# Pairing with a strand: edits to a minibinder for a PepSY-like protein

In the middle of one strand at this binding site sits an aspartate, a negative charge followed directly by two valines and a leucine. Any binder that lies along this strand has to deal with both characters at once: charge and grease.

The target is a PepSY-like beta-lactamase-inhibitor protein from Tenacibaculum, and the sequence shown may be one domain of it. The binder is a 72-residue minibinder. All structures and outcomes here are computed; nothing has been measured.

Target sequence: MKTQVIGLIMLGLTNLMFAQQNFFAVNDVSSNLNKKKATVESNSSFVNAVENSDQSLQIKMLRKKMLEFNIEDLNVYSKNDPSNYDVVLKEGKNKIAVTYNQQGDILNCNEYFYDVRLPLSLQKEIVKKYPGWSFASTKYHMAYEKNKKAKTKYKILLKKDEKTKTIVIKE

Starting binder sequence: QDDWDDFLDNPAVKEIIELILELIDELSDDGLFILIFKRKKGGGKRSIEVEFLMRTDDGTTRVVRFQFEEEE

A model of the two together, with the target as the first chain:
């Protein structure tokens, strides 16, 4: 099933532009996911800007996978041409889009998560302000630009009987 | 960096990106997918190299690469 879909994409792309296609079956999970840990200093500005122990585990786990990602192990990586690398890590509905320069510095990052647990402080605030309403869905977005404060937004859908209410919380 | 919008509006580039996104949606089971766009600008030409990494059920990682280059 999945091999047929990959084959269809490769066939559909060969006639559009100059395309180089490498199709490999590789029995090594760790080497292609670039498990080499990036140095703390190269990512410390990002970590300090986005770190929040009160965030859901789903956010922290995918962010950790992104922080462990090393562009130097990519097949397309080259030291000899200055290039930027846009990387999208997707797991289910959730994704992190990050841009690296050639040195592996994070230039910007956007995180998009759905139906994750809210920080406990926000949960308590909402329960107090909207008694009798239940949480129907949550959208989380974080935007980071190098050397700037990260911006976090929760978009929360509340439901009570047949009524709905959307609440936006920016931090 | 912002100058990439008209390059990305190219119908051939959009079609390929949409096919990759459609593949990700069809394969969006229990794996981690990583899509990489390397943006390169040299000699007045813009090019994008795409690398797509996906984890299969048995833990293997598959790599697919494409290249798009602006004509001058």
């Amino acid at each position: 099933m999945k091999t047929q879909v990959i084959g269809l994409i490769m066939l559909g792309l060969t006639n559009l532009m100059f395309a180089q296609q490498n199709f490999f079956a590789v029995n090594d999970v760790s080497s292609n996911l670039n498990k080499k840990k990036a140095t703390v200093e190269s990512n410390s500005s990002f970590v300090n800007a986005v770190e929040n122990s009160d965030q859901s585990l789903q956010i922290k786990m995918l962010r950790k996978k992104m922080l462990e990602f090393n562009i130097e192990d990519l097949n397309v990586y080259s030291k000899n041409d200055p290039s930027n690398y846009d990387v999208v890590l997707k797991e289910g509905k959730n994704k992190i889009a990050v841009t690296y320069n050639q040195q592996g510095d994070i230039l910007n990052c956007n995180e998009y998560f759905y139906d994750v647990r809210l920080p406990l402080s926000l949960q308590k605030e909402i329960v107090k302000k909207y008694p009798g309403w239940s949480f129907a869905s949550t959208k989380y977005h974080m935007a980071y630009e190098k050397n700037k404060k990260a911006k976090t937004k929760y978009k929360i859908l509340l439901k009570k009987d047949e009524k709905t209410k959307t609440i936006v919380i920016k931090e | 960096q912002d100058d990439w919008d008209d390059f990305l509006d190219n119908p051939a580039v959009k079609e390929i990106i949409e096919l990759i996104l459609e593949l990700i949606d069809e394969l969006s089971d229990d794996g981690l997918f990583i899509l990489i766009f390397k943006r390169k600008k040299g000699g007045g030409k813009r090019s994008i190299e795409v690398e797509f990494l996906m984890r299969t059920d048995d833990g293997t990682t598959r790599v697919v690469r494409f290249q798009f280059e602006e004509e001058e």

The aspartate is the target's Asp86. In the starting model, binder strand 1 runs alongside it. The backbones of binder residues Phe33, Leu35, Phe37 and Arg39 hydrogen-bond with the target's Lys90, Val88, Asp86 and Asn84. Between them, Ile34 and Ile36 pack on hydrophobic target residues, and Lys38 and Lys40 form salt bridges with the target's Asp81.

Each design below starts from the best design so far.

## A12Y + E51I + R55K

Glu51, on binder strand 2, packs on the target's Leu74, Asn75 and Val76. Its side chain also hydrogen-bonds to Asn75 and to the backbone of Asn75 and Val76. The edit E51I puts a hydrophobic side chain there. Ala12, on helix 2, and Arg55, on strand 2, have no steady target contact; they become tyrosine and lysine.

The design is predicted to bind worse, so the starting design stays. The model gives no reliable placement for the new side chains. A likely factor is that isoleucine cannot make glutamate's side-chain hydrogen bonds, though the three edits are not separated.

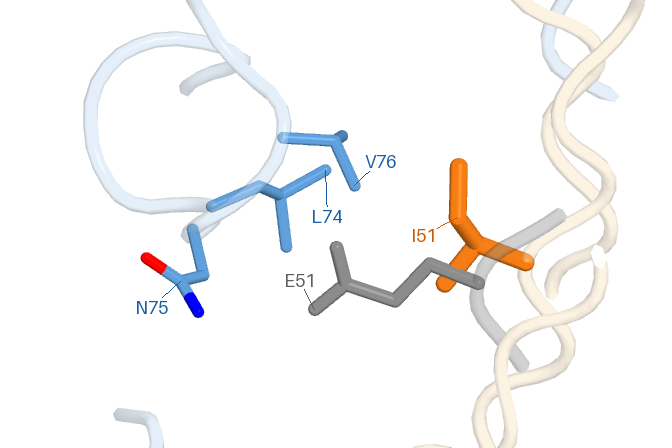
Close-up of E51I, with the old side chain in gray, the new one in orange and the target's Leu74, Asn75 and Val76 in blue. Dashes in these pictures mark polar contacts in a single prediction; a bond that most other predictions lack is treated as absent in the text.

## G31K + V64Q

Gly31, in the loop before strand 1, lightly touches the target's Lys90, Glu91 and Gly92. Val64, on strand 3, brushes Phe23. The edits give both positions longer, polar side chains.

The calculation sees almost no difference, and the best design so far is kept. Lys31 still makes only light contact, with Lys90 and Glu91. Gln64 packs on the target's Asn15 and hydrogen-bonds to it, and binder Asp29 gains a backbone hydrogen bond with Gly92. These additions bring no predicted gain, perhaps because polar groups at a surface already have water to bond with.

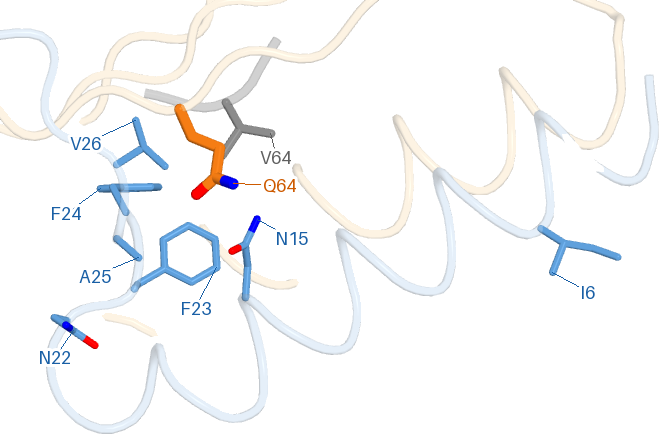
Close-up of V64Q, with the target's Asn15, Phe23 and neighboring residues.

## F37V + D57P

Phe37 sits mid-strand, opposite the target's Asp86. Its backbone hydrogen-bonds with Asp86 and its ring packs on the same residue. Valine is smaller and has no ring. Asp57, in a loop away from the target, becomes proline.

This design is expected to bind about as well as its parent and is not carried forward. Val37 keeps the backbone hydrogen bond but loses the packing. Elsewhere, binder Ile24 and Phe66 lose their packing on Lys90 and Leu13, while Lys41 gains a backbone hydrogen bond with Pro82. The ring's contact with a charged aspartate probably contributes little.

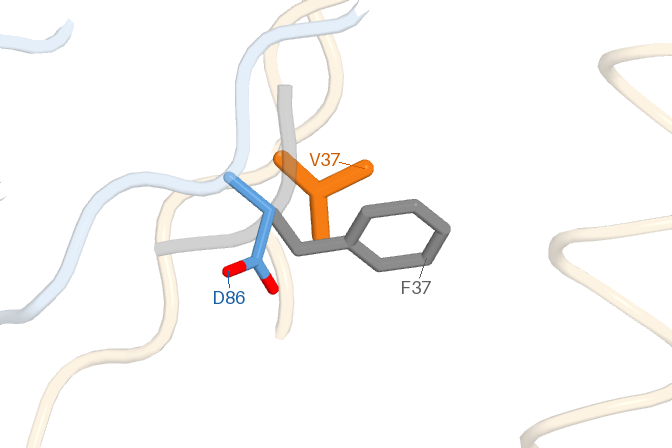
Close-up of F37V beside the target's Asp86.

## L19V + L27F

Both edits concern the helix 2 side of the binder. Leu19 lightly touches the target's Ile9, and Leu27, in the loop after the helix, packs on Lys2. One side chain gets shorter, the other becomes aromatic.

The predicted binding hardly moves, and the best design so far remains. Neither new residue has a steady target contact, and binder Phe37 no longer packs on Asp86. The lost contacts seem to be worth little, as might be expected where a greasy side chain meets a charged, flexible lysine.

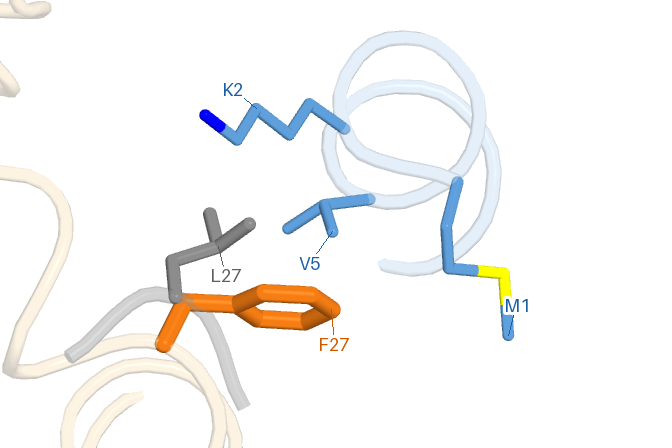
Close-up of L27F, with the target's Met1, Lys2 and Val5.

## K38R + F68V

Lys38, on strand 1, is one of the busiest binder residues. It packs on the target's Val76, Ser83 and Tyr85, hydrogen-bonds to the backbone of Val76 and forms a salt bridge with Asp81. Arginine keeps the positive charge in a bulkier form. Phe68, on strand 3, touches nothing on the target and becomes valine.

The calculation rates the two designs about level, so the parent is retained. Arg38 keeps the salt bridge with Asp81, hydrogen-bonds to that residue's backbone and to Ser83, and packs on Val76, Asp81 and Tyr85. The preserved positive charge plausibly explains the small effect.

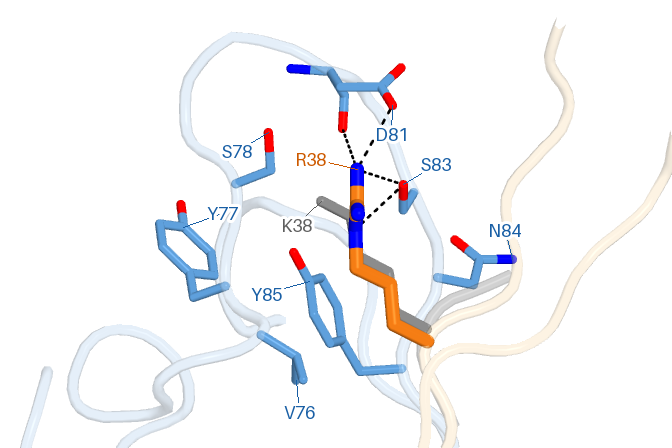
Close-up of K38R, with target residues from Val76 to Tyr85, including Asp81 and Ser83.

## F33Y + K40Y

Phe33 pairs with the target's Lys90 through its backbone. Lys40, near the other end of the strand, packs on Asp81 and forms a salt bridge with it. Both become tyrosine: one edit adds a hydroxyl to a ring, the other trades a charge for a ring.

The design is favored by the calculation and becomes the best design so far. Tyr33 keeps the backbone hydrogen bond. Tyr40 packs on Asp81 and Ser83 without a salt bridge, and Lys38 loses its own salt bridge with Asp81. Binder Arg62 gains one with the target's Asp28. Tyrosine, both aromatic and polar, probably suits the mixed surface here, but the two edits share the credit.

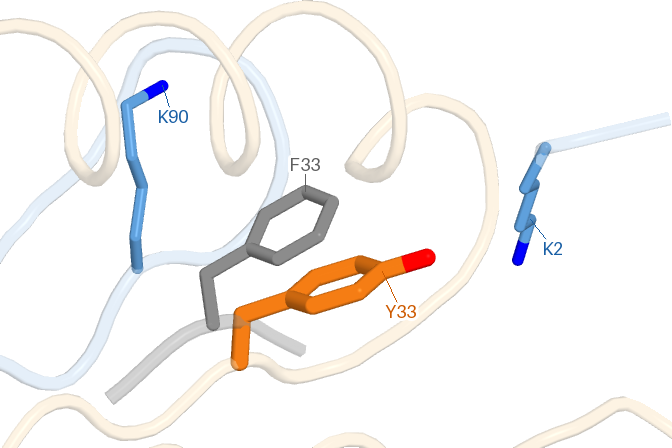
Close-up of F33Y, with the target's Lys2 and Lys90.

## D5I + L32M + F37I

Leu32, at the start of strand 1, lightly touches several target residues, including Leu89, Lys90 and Glu91. Phe37 again offers its backbone hydrogen bond and its packing on Asp86. Asp5, on helix 1, has no steady target contact. The edits bring in isoleucine, methionine and isoleucine.

The modelled interface improves, and all three edits are carried forward. Met32 now packs on Glu91. Ile37 keeps the backbone hydrogen bond without packing on Asp86, and Ile5 still touches nothing. Methionine's long, flexible side chain may help at position 32, but the binder also settles into a different pose, so no single edit can be credited.

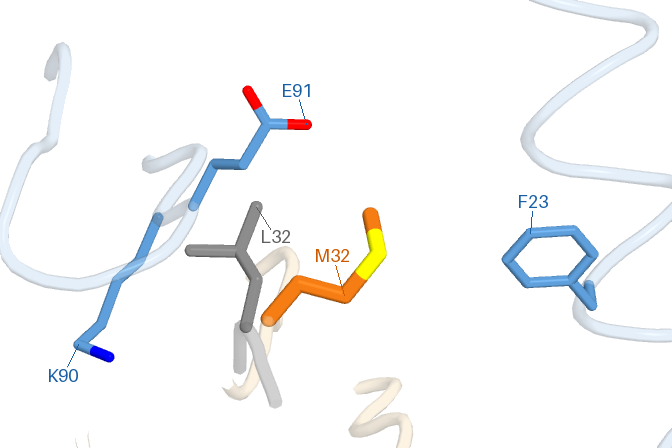
Close-up of L32M, with the old binder laid onto the new pose beside the target's Phe23, Lys90 and Glu91.

## E49D + R65K

These edits keep the charges and change the side chains. Glu49, on strand 2, packs on the target's Val76. Arg65, on strand 3, lightly touches Gly7 and Asn75.

The result is predicted to be a weaker binder, and the best design so far stands. Asp49 still packs on Val76, and Lys65 makes light contact with more residues than before, among them Gln20 and Phe24. Binder Trp4 and Leu19 gain packing, while Ile34 and Ile36 lose theirs on Val87 and Asp29 loses Lys93. The lost hydrophobic packing on Val87 may matter, but the contacts do not settle it.

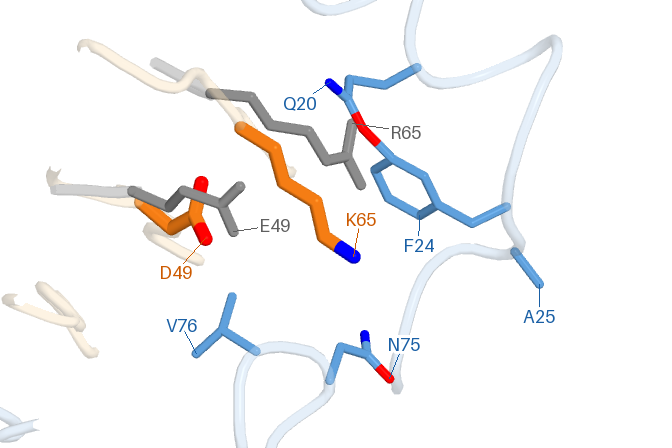
Close-up of R65K and E49D, with the old binder laid onto the new pose near the target's Gln20, Phe24, Ala25, Asn75 and Val76.

## I37M + Y40M

Ile37 pairs with Asp86 through its backbone, and Tyr40 packs on the target's Asp81 and Pro82. Methionine replaces both.

This design is disfavored by the calculation and is set aside. Met37 keeps the backbone hydrogen bond and even packs on Asp86, while Met40 only grazes Asp81, Pro82 and Ser83. The likelier weakness is at position 40, where methionine has neither tyrosine's ring nor its hydroxyl, although the edits are not tested apart.

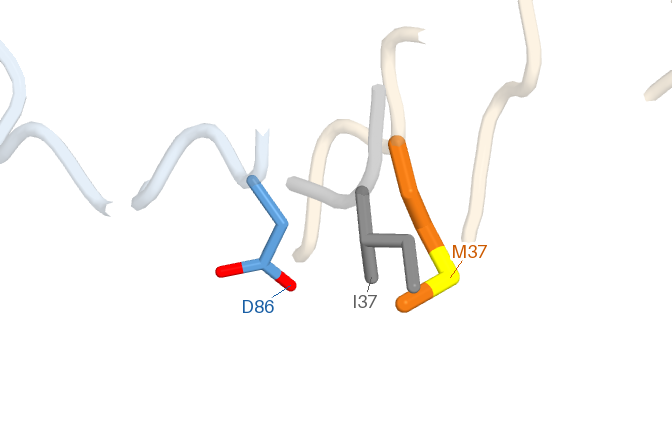
Close-up of I37M beside the target's Asp86.

## Y33H + L35E + R39A

Three strand 1 residues change. Tyr33 packs on the target's Val88 and Lys90 and pairs with Lys90 through its backbone. Leu35 pairs with Val88 the same way. Arg39 has a backbone hydrogen bond with Asn84 and a salt bridge with Asp86. The edits bring in a histidine, an acid and a small, uncharged alanine.

The modelled interface deteriorates sharply, and the parent is kept. The binder can no longer be placed with confidence, so there are no new contacts to interpret. Losing the positive charge opposite Asp86 is a plausible contributor, but all three edits are entangled.

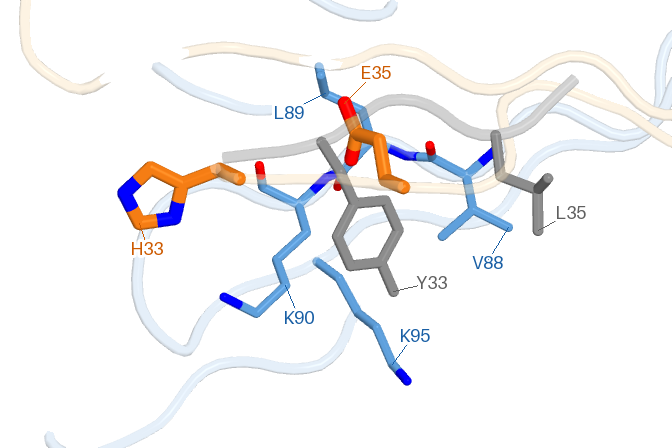
Close-up of Y33H and L35E, laid onto the earlier design's pose beside the target's Val88, Leu89, Lys90 and Lys95.

## K38L + L53I

Lys38 still packs on Val76, Ser83 and Tyr85, hydrogen-bonds to the backbone of Val76 and has its salt bridge with Asp81. Leucine is of similar bulk but uncharged. Leu53, on strand 2, has no steady target contact and becomes isoleucine.

The calculation strongly disfavors this design, and it goes no further. No dependable pose emerges. Leucine can replace neither the salt bridge nor the side-chain hydrogen bond, which is probably costly, though L53I may also play a part.

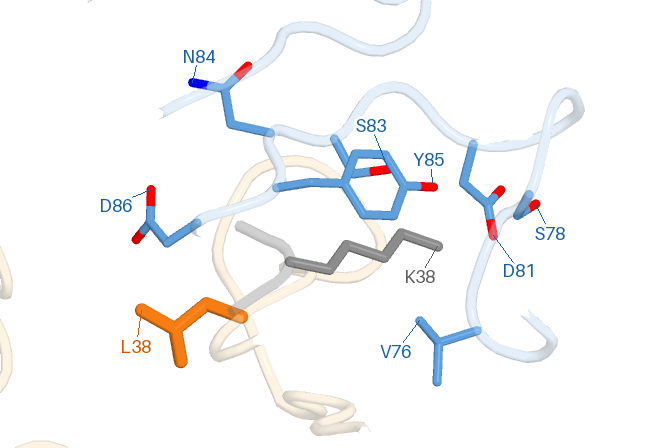
Close-up of K38L, with the target's Val76, Asp81, Ser83, Tyr85 and nearby residues.

## M32L + I36K + R39S

Met32 packs on the target's Glu91, Ile36 on Leu74 and Val87, and Arg39 holds its salt bridge with Asp86 and its backbone hydrogen bond with Asn84. The edits restore leucine at position 32, put a charge at 36 and remove one at 39.

This design is predicted to bind far worse, leaving the best design so far unchanged. Again the model cannot place the binder reliably. A charged lysine is likely a poor match for the hydrophobic pair Leu74 and Val87, but its share of the loss cannot be isolated.

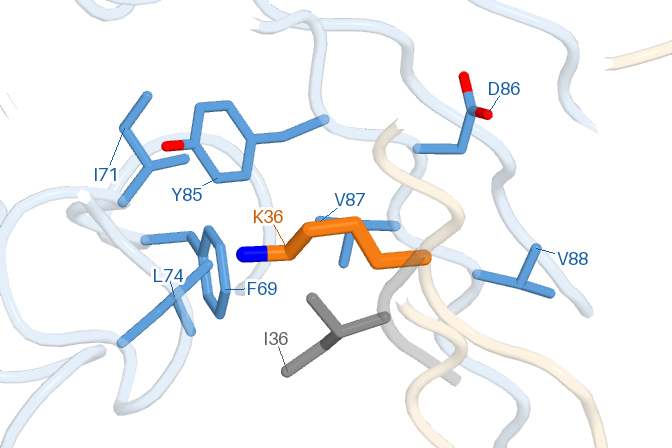
Close-up of I36K, laid onto the earlier design's pose with the target's Phe69, Leu74, Val87 and nearby residues.

## R62E + R65E

Two strand 3 arginines become glutamates, reversing their charge. Arg62 has no steady target contact in the current model, and Arg65 lightly touches Gly7 and Asn75.

The design is expected to be a weaker binder and is dropped. Glu65 gains a hydrogen bond to the target's Asn75, Glu62 brushes Gln20, and the pose is different. The contacts do not explain the decline; the charge reversal itself may be unfavorable.

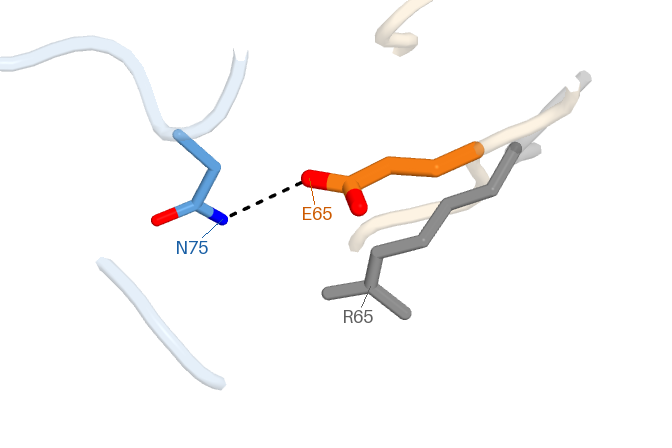
Close-up of R65E, with the old binder laid onto the new pose beside the target's Asn75.

## I34L

Ile34, on strand 1, packs on the target's Phe69 and Val87. Leucine has the same number of atoms but a different branching. This is the only edit in the design.

It is predicted to bind better and becomes the best design so far. Leu34 packs on Phe23 and Phe24 instead. Arg39 gains packing on Asn84 and Tyr40 on Ser83, while Ile36 loses Val87. The gain belongs to this edit alone, and hydrophobic packing against two aromatic rings is a reasonable explanation.

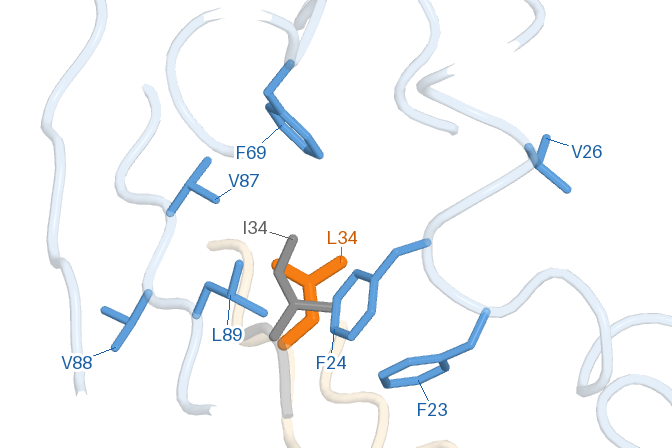
Close-up of I34L, with the target's Phe23, Phe24, Phe69, Val87 and nearby residues.

## L8F + I20A + I36V

Leu8, on helix 1, and Ile20, on helix 2, have no steady target contact. Ile36 packs on Leu74. The edits enlarge the first side chain and trim the other two.

The calculation puts this design far behind its parent, which is retained. Val36 packs on both Leu74 and Val87, so its own contacts offer no explanation. Phe8 and Ala20 still touch nothing. Tyr33, however, loses its packing on Val88 and Lys90, which may account for part of the drop.

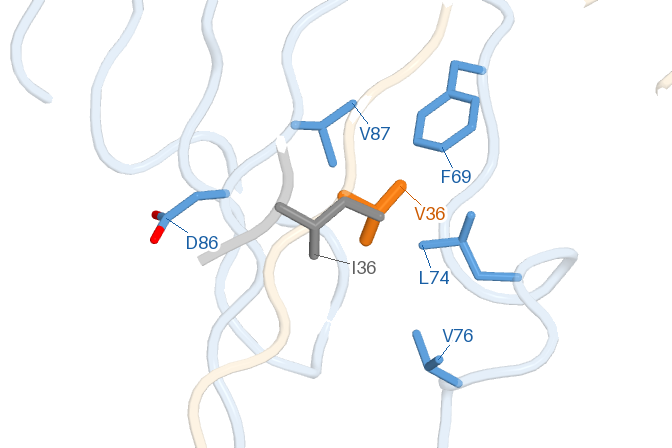
Close-up of I36V, with the target's Phe69, Leu74, Val76, Asp86 and Val87.

## The final design

The overall best is the design reached with I34L. It carries D5I, L32M, F33Y, I34L, F37I and K40Y, and is predicted to bind far better than the starting design.

Final binder sequence: QDDWIDFLDNPAVKEIIELILELIDELSDDGMYLLIIKRYKGGGKRSIEVEFLMRTDDGTTRVVRFQFEEEE

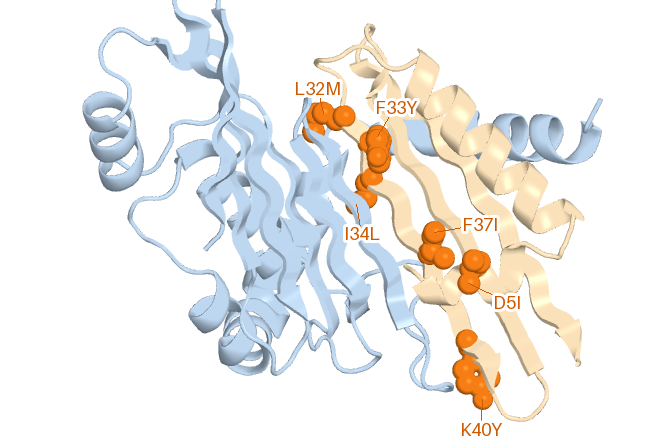
The whole final complex, with the target in pale blue, the binder in pale orange and the side chains that differ from the start as orange spheres.

## What this target wants from a binder

The predictions favor a binder strand paired with the target's 84–90 stretch, its side chains matched to what each one faces.

Position 34 has the clearest lesson: leucine, packed on Phe23 and Phe24, is favored over isoleucine. Position 36 appears to want a hydrophobic side chain facing Leu74; lysine and valine both appear in much weaker designs, though always with other edits. Tyrosine looks suitable at 33 and 40, and methionine at 32, again from combined edits.

Charge matters nearby. Position 38 tolerates lysine or arginine near Asp81, while leucine accompanies a large predicted loss. Arg39 is worth keeping opposite Asp86, since both designs without it fall far behind. Glu51 is best kept for its hydrogen bonding to Asn75. Position 37 pairs through its backbone, and isoleucine serves there without packing on Asp86.

What to avoid, as far as these predictions go, is removing positive charge at 38 or 39, placing charge at 36, or turning the arginines at 62 and 65 into acids together. Added contacts alone are a poor guide: several designs gain them with no predicted benefit.